# Side-chain swaps in a minibinder against a ribonuclease P protein

The target was the ribonuclease P protein component from Verrucomicrobiota.

Target sequence: MNAAPPKRLRLGRPSRLQQSRDFARVRQQGERLVLGCLIANWNKLPEGAAPKLGVVTSKKIGGAVQRNRARRLLRESFRLHQHEFVQPVEIILVARNSIAGKDFAGVEKDFLTALHRAKLLKN

Starting binder sequence: EKSDDEEVFETDLEIVGEDMEENAEALLKAKSPKKKKEAIESMILNMKVLAKNGTKLIKELEKEAQ

All structures and binding effects described here were computed rather than measured.

## Asp12Glu

With Asp12Glu, predicted binding to the target improved. Asp12, in the binder's first helix, had formed a salt bridge with target Arg32. Glutamate kept that bridge and also rested against target Ile39, so its extra methylene probably added nonpolar contact without sacrificing charge. Binder Lys2 also no longer lay near the like-charged target Lys60. This variant became the current lead.

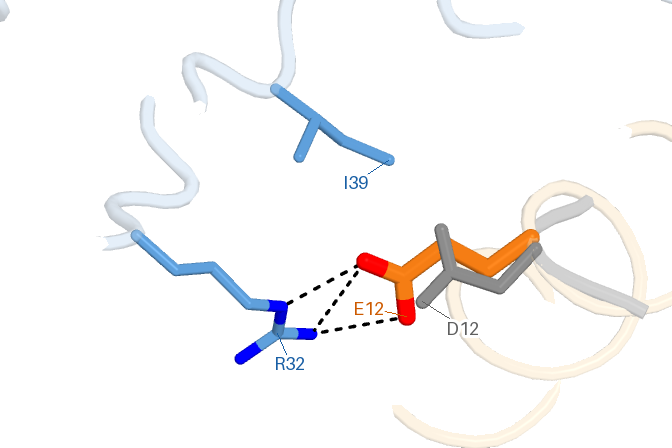
Asp12Glu is shown with the old side chain in gray, the new one in orange, and target Arg32 and Ile39 in blue. The close-ups each come from a single predicted structure, whose polar contacts are dashed; the discussion ignores those that don't recur across predictions.

## Thr11Asp

Under Thr11Asp, modelled binding came out far weaker than for the current lead. Thr11, in the first helix, had only grazed target Ser58, Lys60, Val94 and Ala95. Aspartate gave no reliable bound structure. One plausible reason is that a carboxylate is costly to strip of water beside nonpolar residues such as valine and alanine. The swap was dropped.

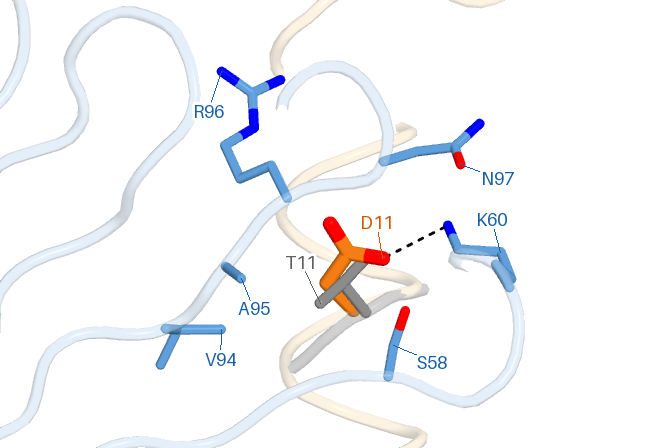
Thr11Asp is shown with target Ser58, Lys60 and Val94 through Asn97.

## Thr11Ile/Lys56Arg

For the Thr11Ile/Lys56Arg variant, the predicted strength of binding grew. Ile11 lightly touched target Ser58, Val94, Ala95 and Arg96, and its hydrocarbon may have suited that partly nonpolar patch. In the second helix, Lys56 had lacked a steady partner, whereas Arg56 lay against target Arg32. Arginines can stack their flat guanidinium groups despite sharing a charge.

The gain came even though binder Glu10 lost its salt bridge to target Lys60, and binder Asn23 and Ser42 lost hydrogen bonds. Neither swap could be credited separately, and both entered the current lead.

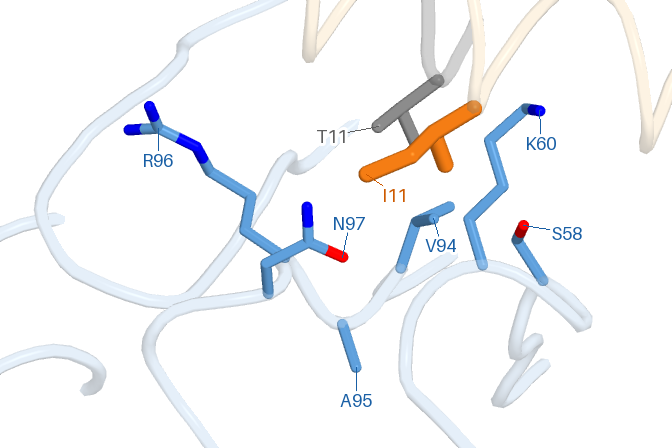
Thr11Ile is shown with target Ser58, Lys60 and Val94 through Asn97.

## Glu10Pro/Asn23Lys

The binder with Glu10Pro/Asn23Lys was predicted to underperform the current lead by a wide margin. Both original residues made only glancing contacts from the first helix, Glu10 with target Lys60 and Asn23 with target Leu17 and Ser20. No dependable complex emerged for the variant. Proline may have disrupted the helix, or lysine may have been repelled by the basic target surface. Neither was kept.

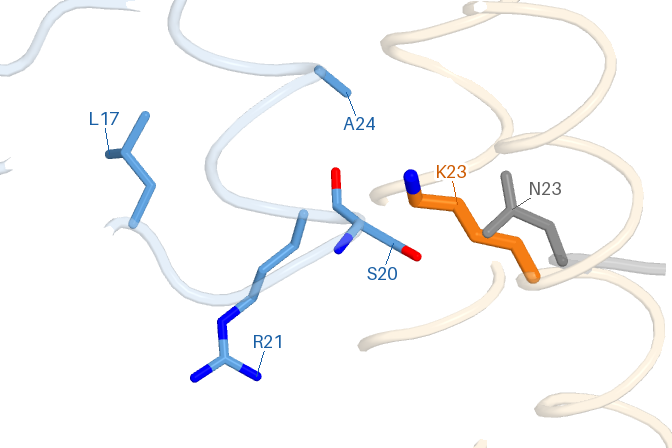
Asn23Lys is shown with target Leu17, Ser20, Arg21 and Ala24.

## Leu45Ile

When it came to Leu45Ile, predicted binding stayed about where it was. From the second helix, Leu45 had leaned on target Arg21 and Arg25, while isoleucine leaned on Ala24 and Arg25. An equally large hydrophobic side chain apparently covered this target helix about as well. The current lead retained leucine.

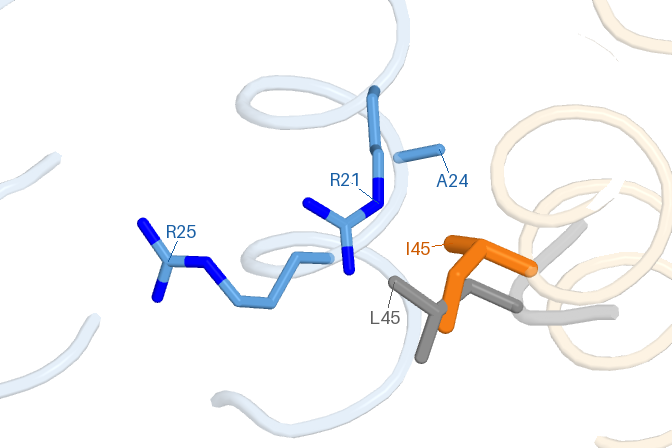
Leu45Ile is shown with target Arg21, Ala24 and Arg25.

## Glu10Asp

With Glu10Asp, computed binding came out much weaker than for the current lead. Aspartate sat more fully against target Lys60 than glutamate had, but binder Glu14, Leu45 and Arg56 lost their contacts with target Lys59, Arg21 and Arg32, respectively. Aspartate is a poorer helix former and may have unsettled the binder's fit. The swap was discarded.

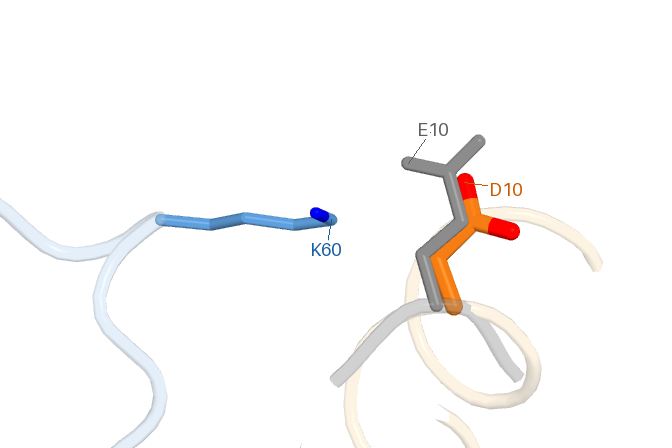
Glu10Asp is shown with target Lys60.

## Glu10Arg

For the Glu10Arg variant, the expected strength of binding shrank sharply. Arginine put a positive charge near target Lys60, and binder Glu14 and Arg56 again lost contact with target Lys59 and Arg32. Repulsion could explain this result but not the one for aspartate, so the position seemed to need glutamate's shape as well as its charge. Glu10 stayed.

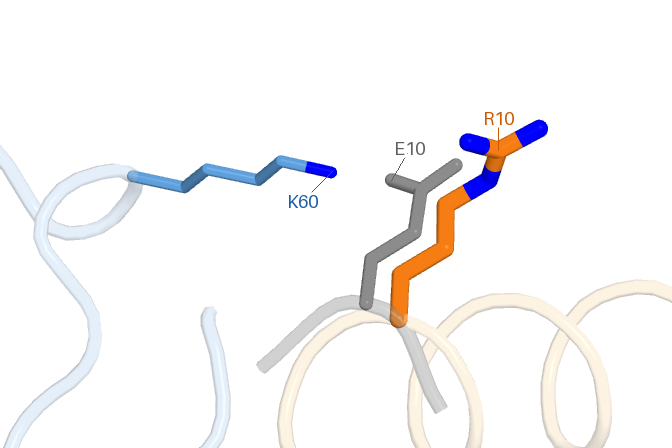
Glu10Arg is shown with target Lys60.

## Glu7Gln/Glu14Tyr

The binder with Glu7Gln/Glu14Tyr fell far short of the current lead in predicted binding. In the first helix, Glu7 had formed a salt bridge with target Arg96 and a hydrogen bond to the Asn97 backbone. Glu14 had nestled against target Ser58 and Lys59, hydrogen bonding to the serine and to the lysine's backbone. With both acids replaced, no trustworthy arrangement was found, and this variant alone could not show which mattered more. It was set aside.

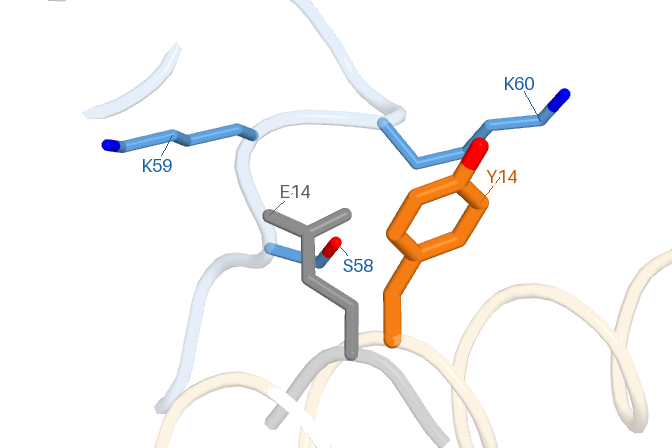
Glu14Tyr is shown with target Ser58, Lys59 and Lys60.

## Glu14Asp/Leu45Asp

As for Glu14Asp/Leu45Asp, modelled binding to the target got worse. Asp14 preserved glutamate's hydrogen bonds but rested on target Lys60 in place of Lys59. Asp45 touched target Ala24 and gave up leucine's contacts with Arg21 and Arg25, forming no salt bridge with either. Lost hydrophobic cover, a shorter reach at position 14, or both could have been responsible. The current lead stood.

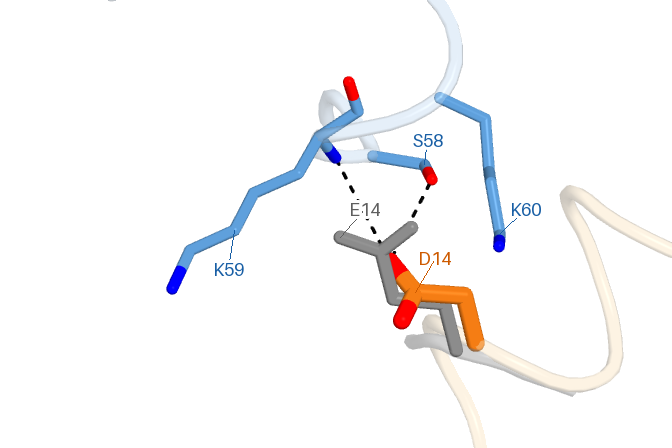
Glu14Asp is shown with target Ser58, Lys59 and Lys60.

## Glu25Lys/Arg56Lys

With Glu25Lys/Arg56Lys, predicted binding came out weaker than for the current lead. Position 25, in the first helix, had no steady target contact with either residue, while lysine at 56 lost the contact with target Arg32. That loss may have mattered, as may the binder's added positive charge near a basic target. Binder Glu10 regained its salt bridge to target Lys60, but this did not make up the difference, and both swaps were dropped.

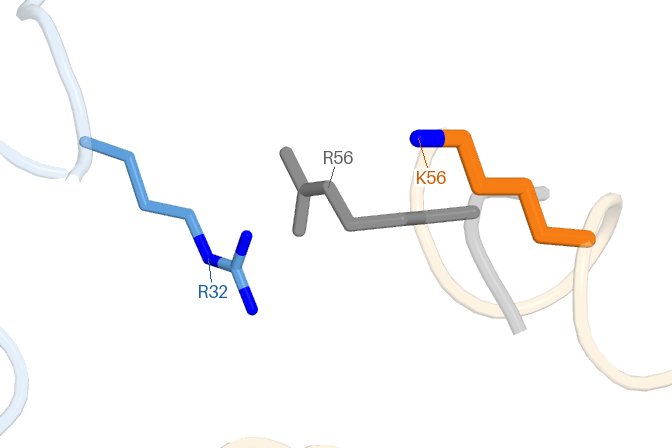
Arg56Lys is shown with target Arg32.

## Glu7Tyr

For the Glu7Tyr variant, the computed strength of binding dropped steeply. Glutamate had engaged target Arg96 and the Asn97 backbone, whereas tyrosine yielded no reliable placement of the binder. The bulky ring may have fitted poorly where a slender polar side chain had been. The swap was not carried forward.

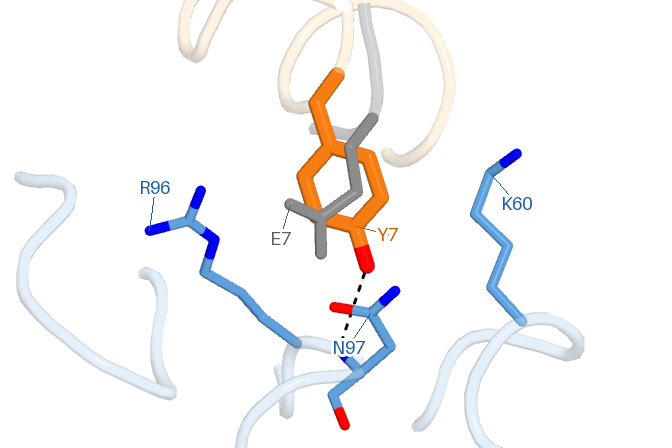
Glu7Tyr is shown with target Lys60, Arg96 and Asn97.

## Ala26Ser/Leu45Val

The binder with Ala26Ser/Leu45Val underperformed the current lead in the predictions. Ala26, in the first helix, had brushed target Leu17, a contact serine did not maintain. Val45 touched target Ala24 and Gln28 instead of Arg21 and Arg25. Since isoleucine had been tolerated, valine may have been too small, although the serine could also have contributed. Neither was adopted.

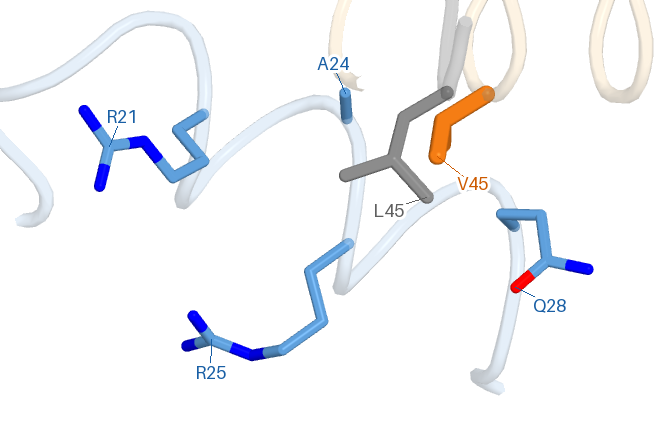
Leu45Val is shown with target Arg21, Ala24, Arg25 and Gln28.

## Glu7Gln

In the case of Glu7Gln, predicted binding remained about the same. Glutamine replaced the salt bridge to target Arg96 with a hydrogen bond and lost the bond to the Asn97 backbone, while binder Leu45 gained contact with target Gln28. Position 7 thus seemed to need a polar group of suitable size more than a charge. The result also pointed to Glu14Tyr as the likelier cause of the loss in Glu7Gln/Glu14Tyr. The current lead kept Glu7.

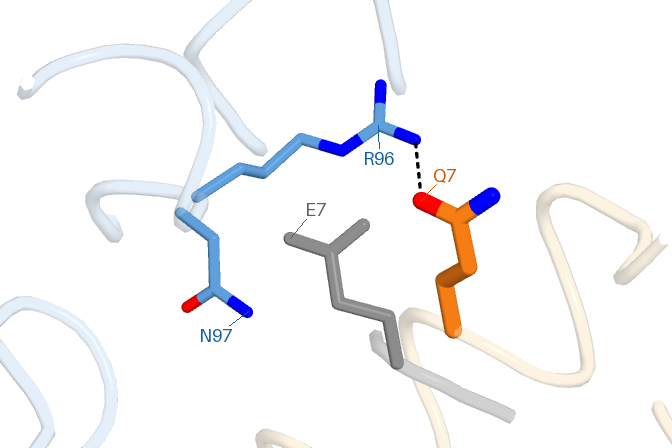
Glu7Gln is shown with target Arg96 and Asn97.

## Glu14Asp/Arg56Lys

With Glu14Asp/Arg56Lys, expected binding came out below that of the current lead. Asp14 again held its hydrogen bonds to target Ser58 and the Lys59 backbone, but no longer lay against Lys59. Lys56 stayed near target Arg32 without resting on it, presumably keeping the repulsion while losing the benefit of close contact. The two effects could not be separated, and the pair was discarded.

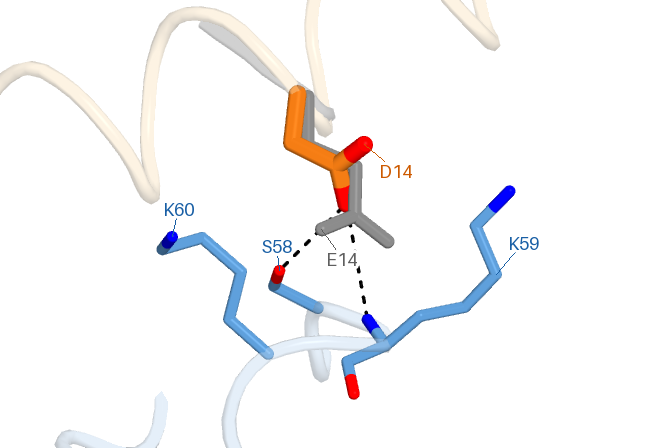
Glu14Asp is shown with target Ser58, Lys59 and Lys60.

## Glu14Tyr/Arg56Leu

For the Glu14Tyr/Arg56Leu variant, the predicted strength of binding shrank greatly. Tyr14 leaned on target Lys60 and made none of glutamate's hydrogen bonds to Ser58 and Lys59. Leu56 had no steady partner, so removing the like charge near target Arg32 also removed the contact. The outcome fitted a poor tolerance for tyrosine at 14, though leucine may have shared the blame. Neither was retained.

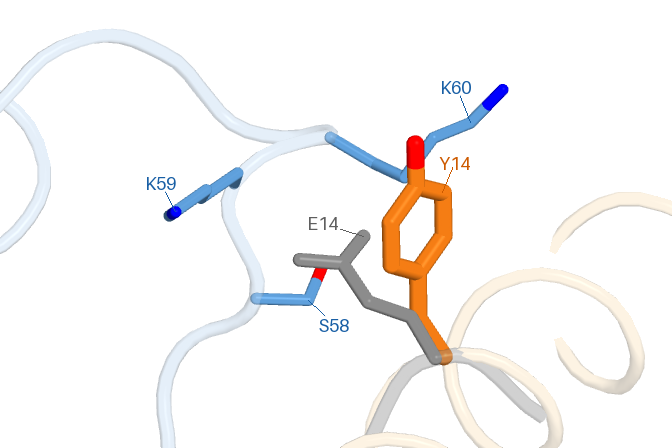
Glu14Tyr is shown with target Ser58, Lys59 and Lys60.

## Glu14Thr

The binder with Glu14Thr trailed the current lead heavily in modelled binding. Threonine touched target Ser58 and Lys60 but lost the hydrogen bonds to Ser58 and the Lys59 backbone. Gains elsewhere, including a salt bridge from binder Glu10 to target Lys60, did not compensate. This single swap showed that Glu14 mattered in the predictions, probably through its reach and its carboxylate, and glutamate stayed.

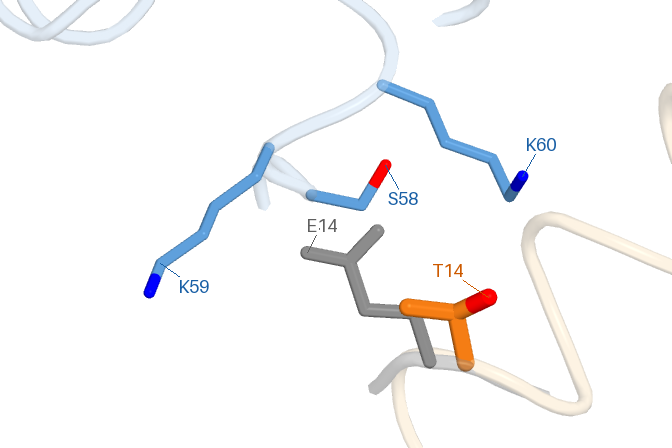
Glu14Thr is shown with target Ser58, Lys59 and Lys60.

## Asp5Glu/Ser42Asn

When it came to Asp5Glu/Ser42Asn, predicted binding to the target got better. Asp5, early in the first helix, had lacked a steady partner, but the longer glutamate reached target Arg32 and formed a salt bridge. In the second helix, Ser42 had only skimmed target Leu17, Ser20 and Arg21, whereas asparagine lay against Arg21 and hydrogen bonded to it.

Binder Leu45 gained contact with target Gln28, and binder Glu41 lost its salt bridge to target Arg21. Either new side chain could have driven the gain, and both joined the current lead.

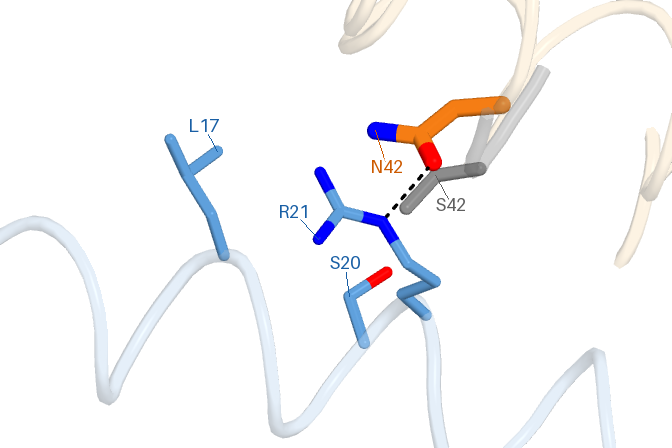
Ser42Asn is shown with target Leu17, Ser20 and Arg21.

## Val8Asn/Lys52Gln

With Val8Asn/Lys52Gln, computed binding came out far weaker than for the current lead. In the first helix, Asn8 kept valine's contacts with target Val34 and Ile39 and added a hydrogen bond to Arg96, but placing an amide against hydrophobic residues was probably costly. In the second helix, Lys52 had hydrogen bonded to the backbone of target Gln28 and Gly30, where a target helix ends. Glutamine kept the Gln28 contacts but lost Gly30. Either swap could have hurt, and both were dropped.

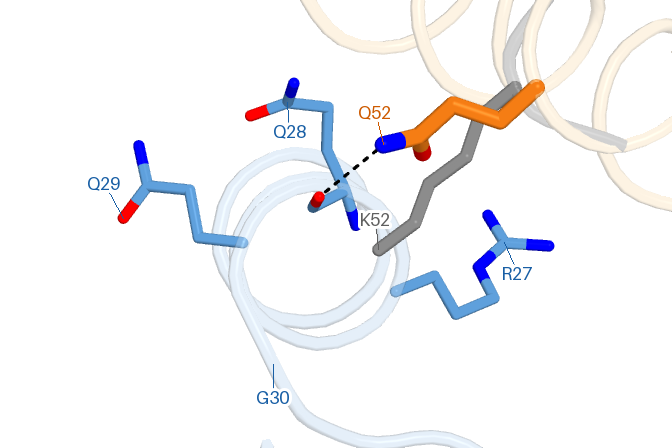
Lys52Gln is shown with target Arg27, Gln28, Gln29 and Gly30.

## Glu12Asp/Glu14Asp

For the Glu12Asp/Glu14Asp variant, the predicted strength of binding fell markedly. In the current lead, Glu12 now formed its salt bridge with target Arg27, and Glu14 simply rested on target Ser58. Asp12 bridged both Arg27 and Arg32, and Asp14 added hydrogen bonds to Ser58 and the Lys59 backbone, so the local contacts did not explain the loss. However, binder Glu5 and Arg56 both let go of target Arg32, and the aspartates may also have weakened the first helix. The variant was not kept.

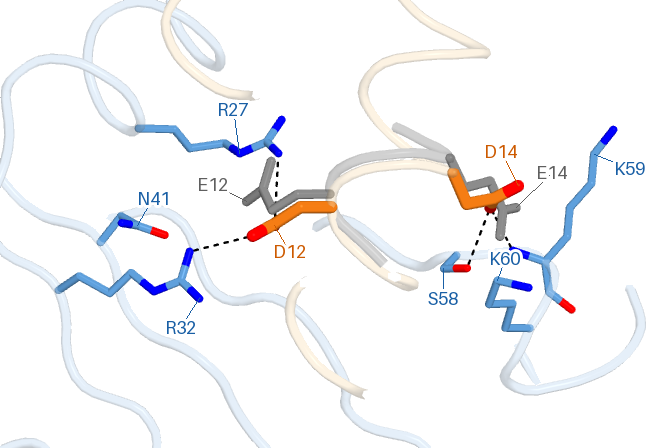
Glu12Asp and Glu14Asp are shown with target Arg27, Arg32, Asn41, Ser58, Lys59 and Lys60.

## The final design

The best design overall carried Asp5Glu/Thr11Ile/Asp12Glu/Ser42Asn/Lys56Arg. It was predicted to bind far better than the starting binder, and its interface was modelled with confidence.

Final binder sequence: EKSDEEEVFEIELEIVGEDMEENAEALLKAKSPKKKKEAIENMILNMKVLAKNGTRLIKELEKEAQ

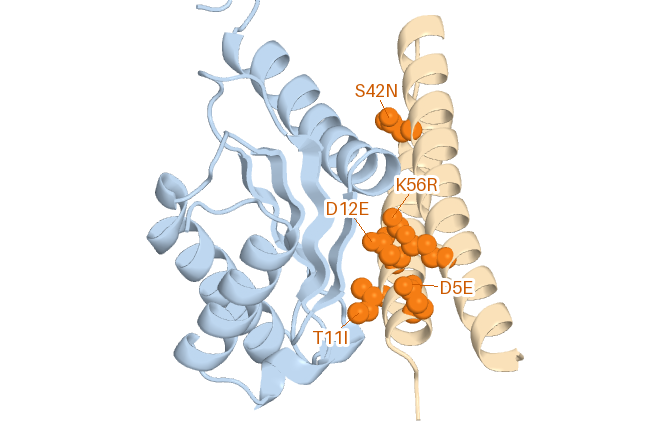
The final complex is shown with the target in pale blue, the binder in pale orange, and side chains that differ from the start as orange spheres.

## What this target wants from a binder

The predictions favored a first helix that presented acids to the target's basic residues. Binder Asp4 and Glu7 paired with target Arg96, Glu5 with Arg32 and Glu12 with Arg27, while Glu10 lay against Lys60 and Glu14 against Ser58. Glutamate was preferred to aspartate at 10 and 12, and no tested replacement matched it at 14, although aspartate was only tried there alongside other swaps. Position 7 also accepted glutamine. Among these acids, the favored design placed hydrophobic side chains: Val8 against target Val34 and Ile39, Ile15 against target Val56, and Ile11 in place of threonine.

In the second helix, the predictions favored leucine or isoleucine at 45, which with binder Val49 covered the target helix from Arg21 to Gln28. Around them, binder Asn42 bonded to target Arg21, Lys52 to the backbone of Gln28 and Gly30, and Arg56 lay against Arg32. Support for these last residues, and for Glu5, Val8 and Ile11, came only from paired swaps.

The clearest swaps to avoid were aspartate at 11, aspartate or arginine at 10, tyrosine at 7 and threonine at 14. Paired swaps also argued against proline at 10, tyrosine at 14, asparagine at 8, and small or charged residues at 45. Extra salt bridges and hydrogen bonds did not by themselves ensure better predicted binding, which seemed to depend as much on side-chain length and fit.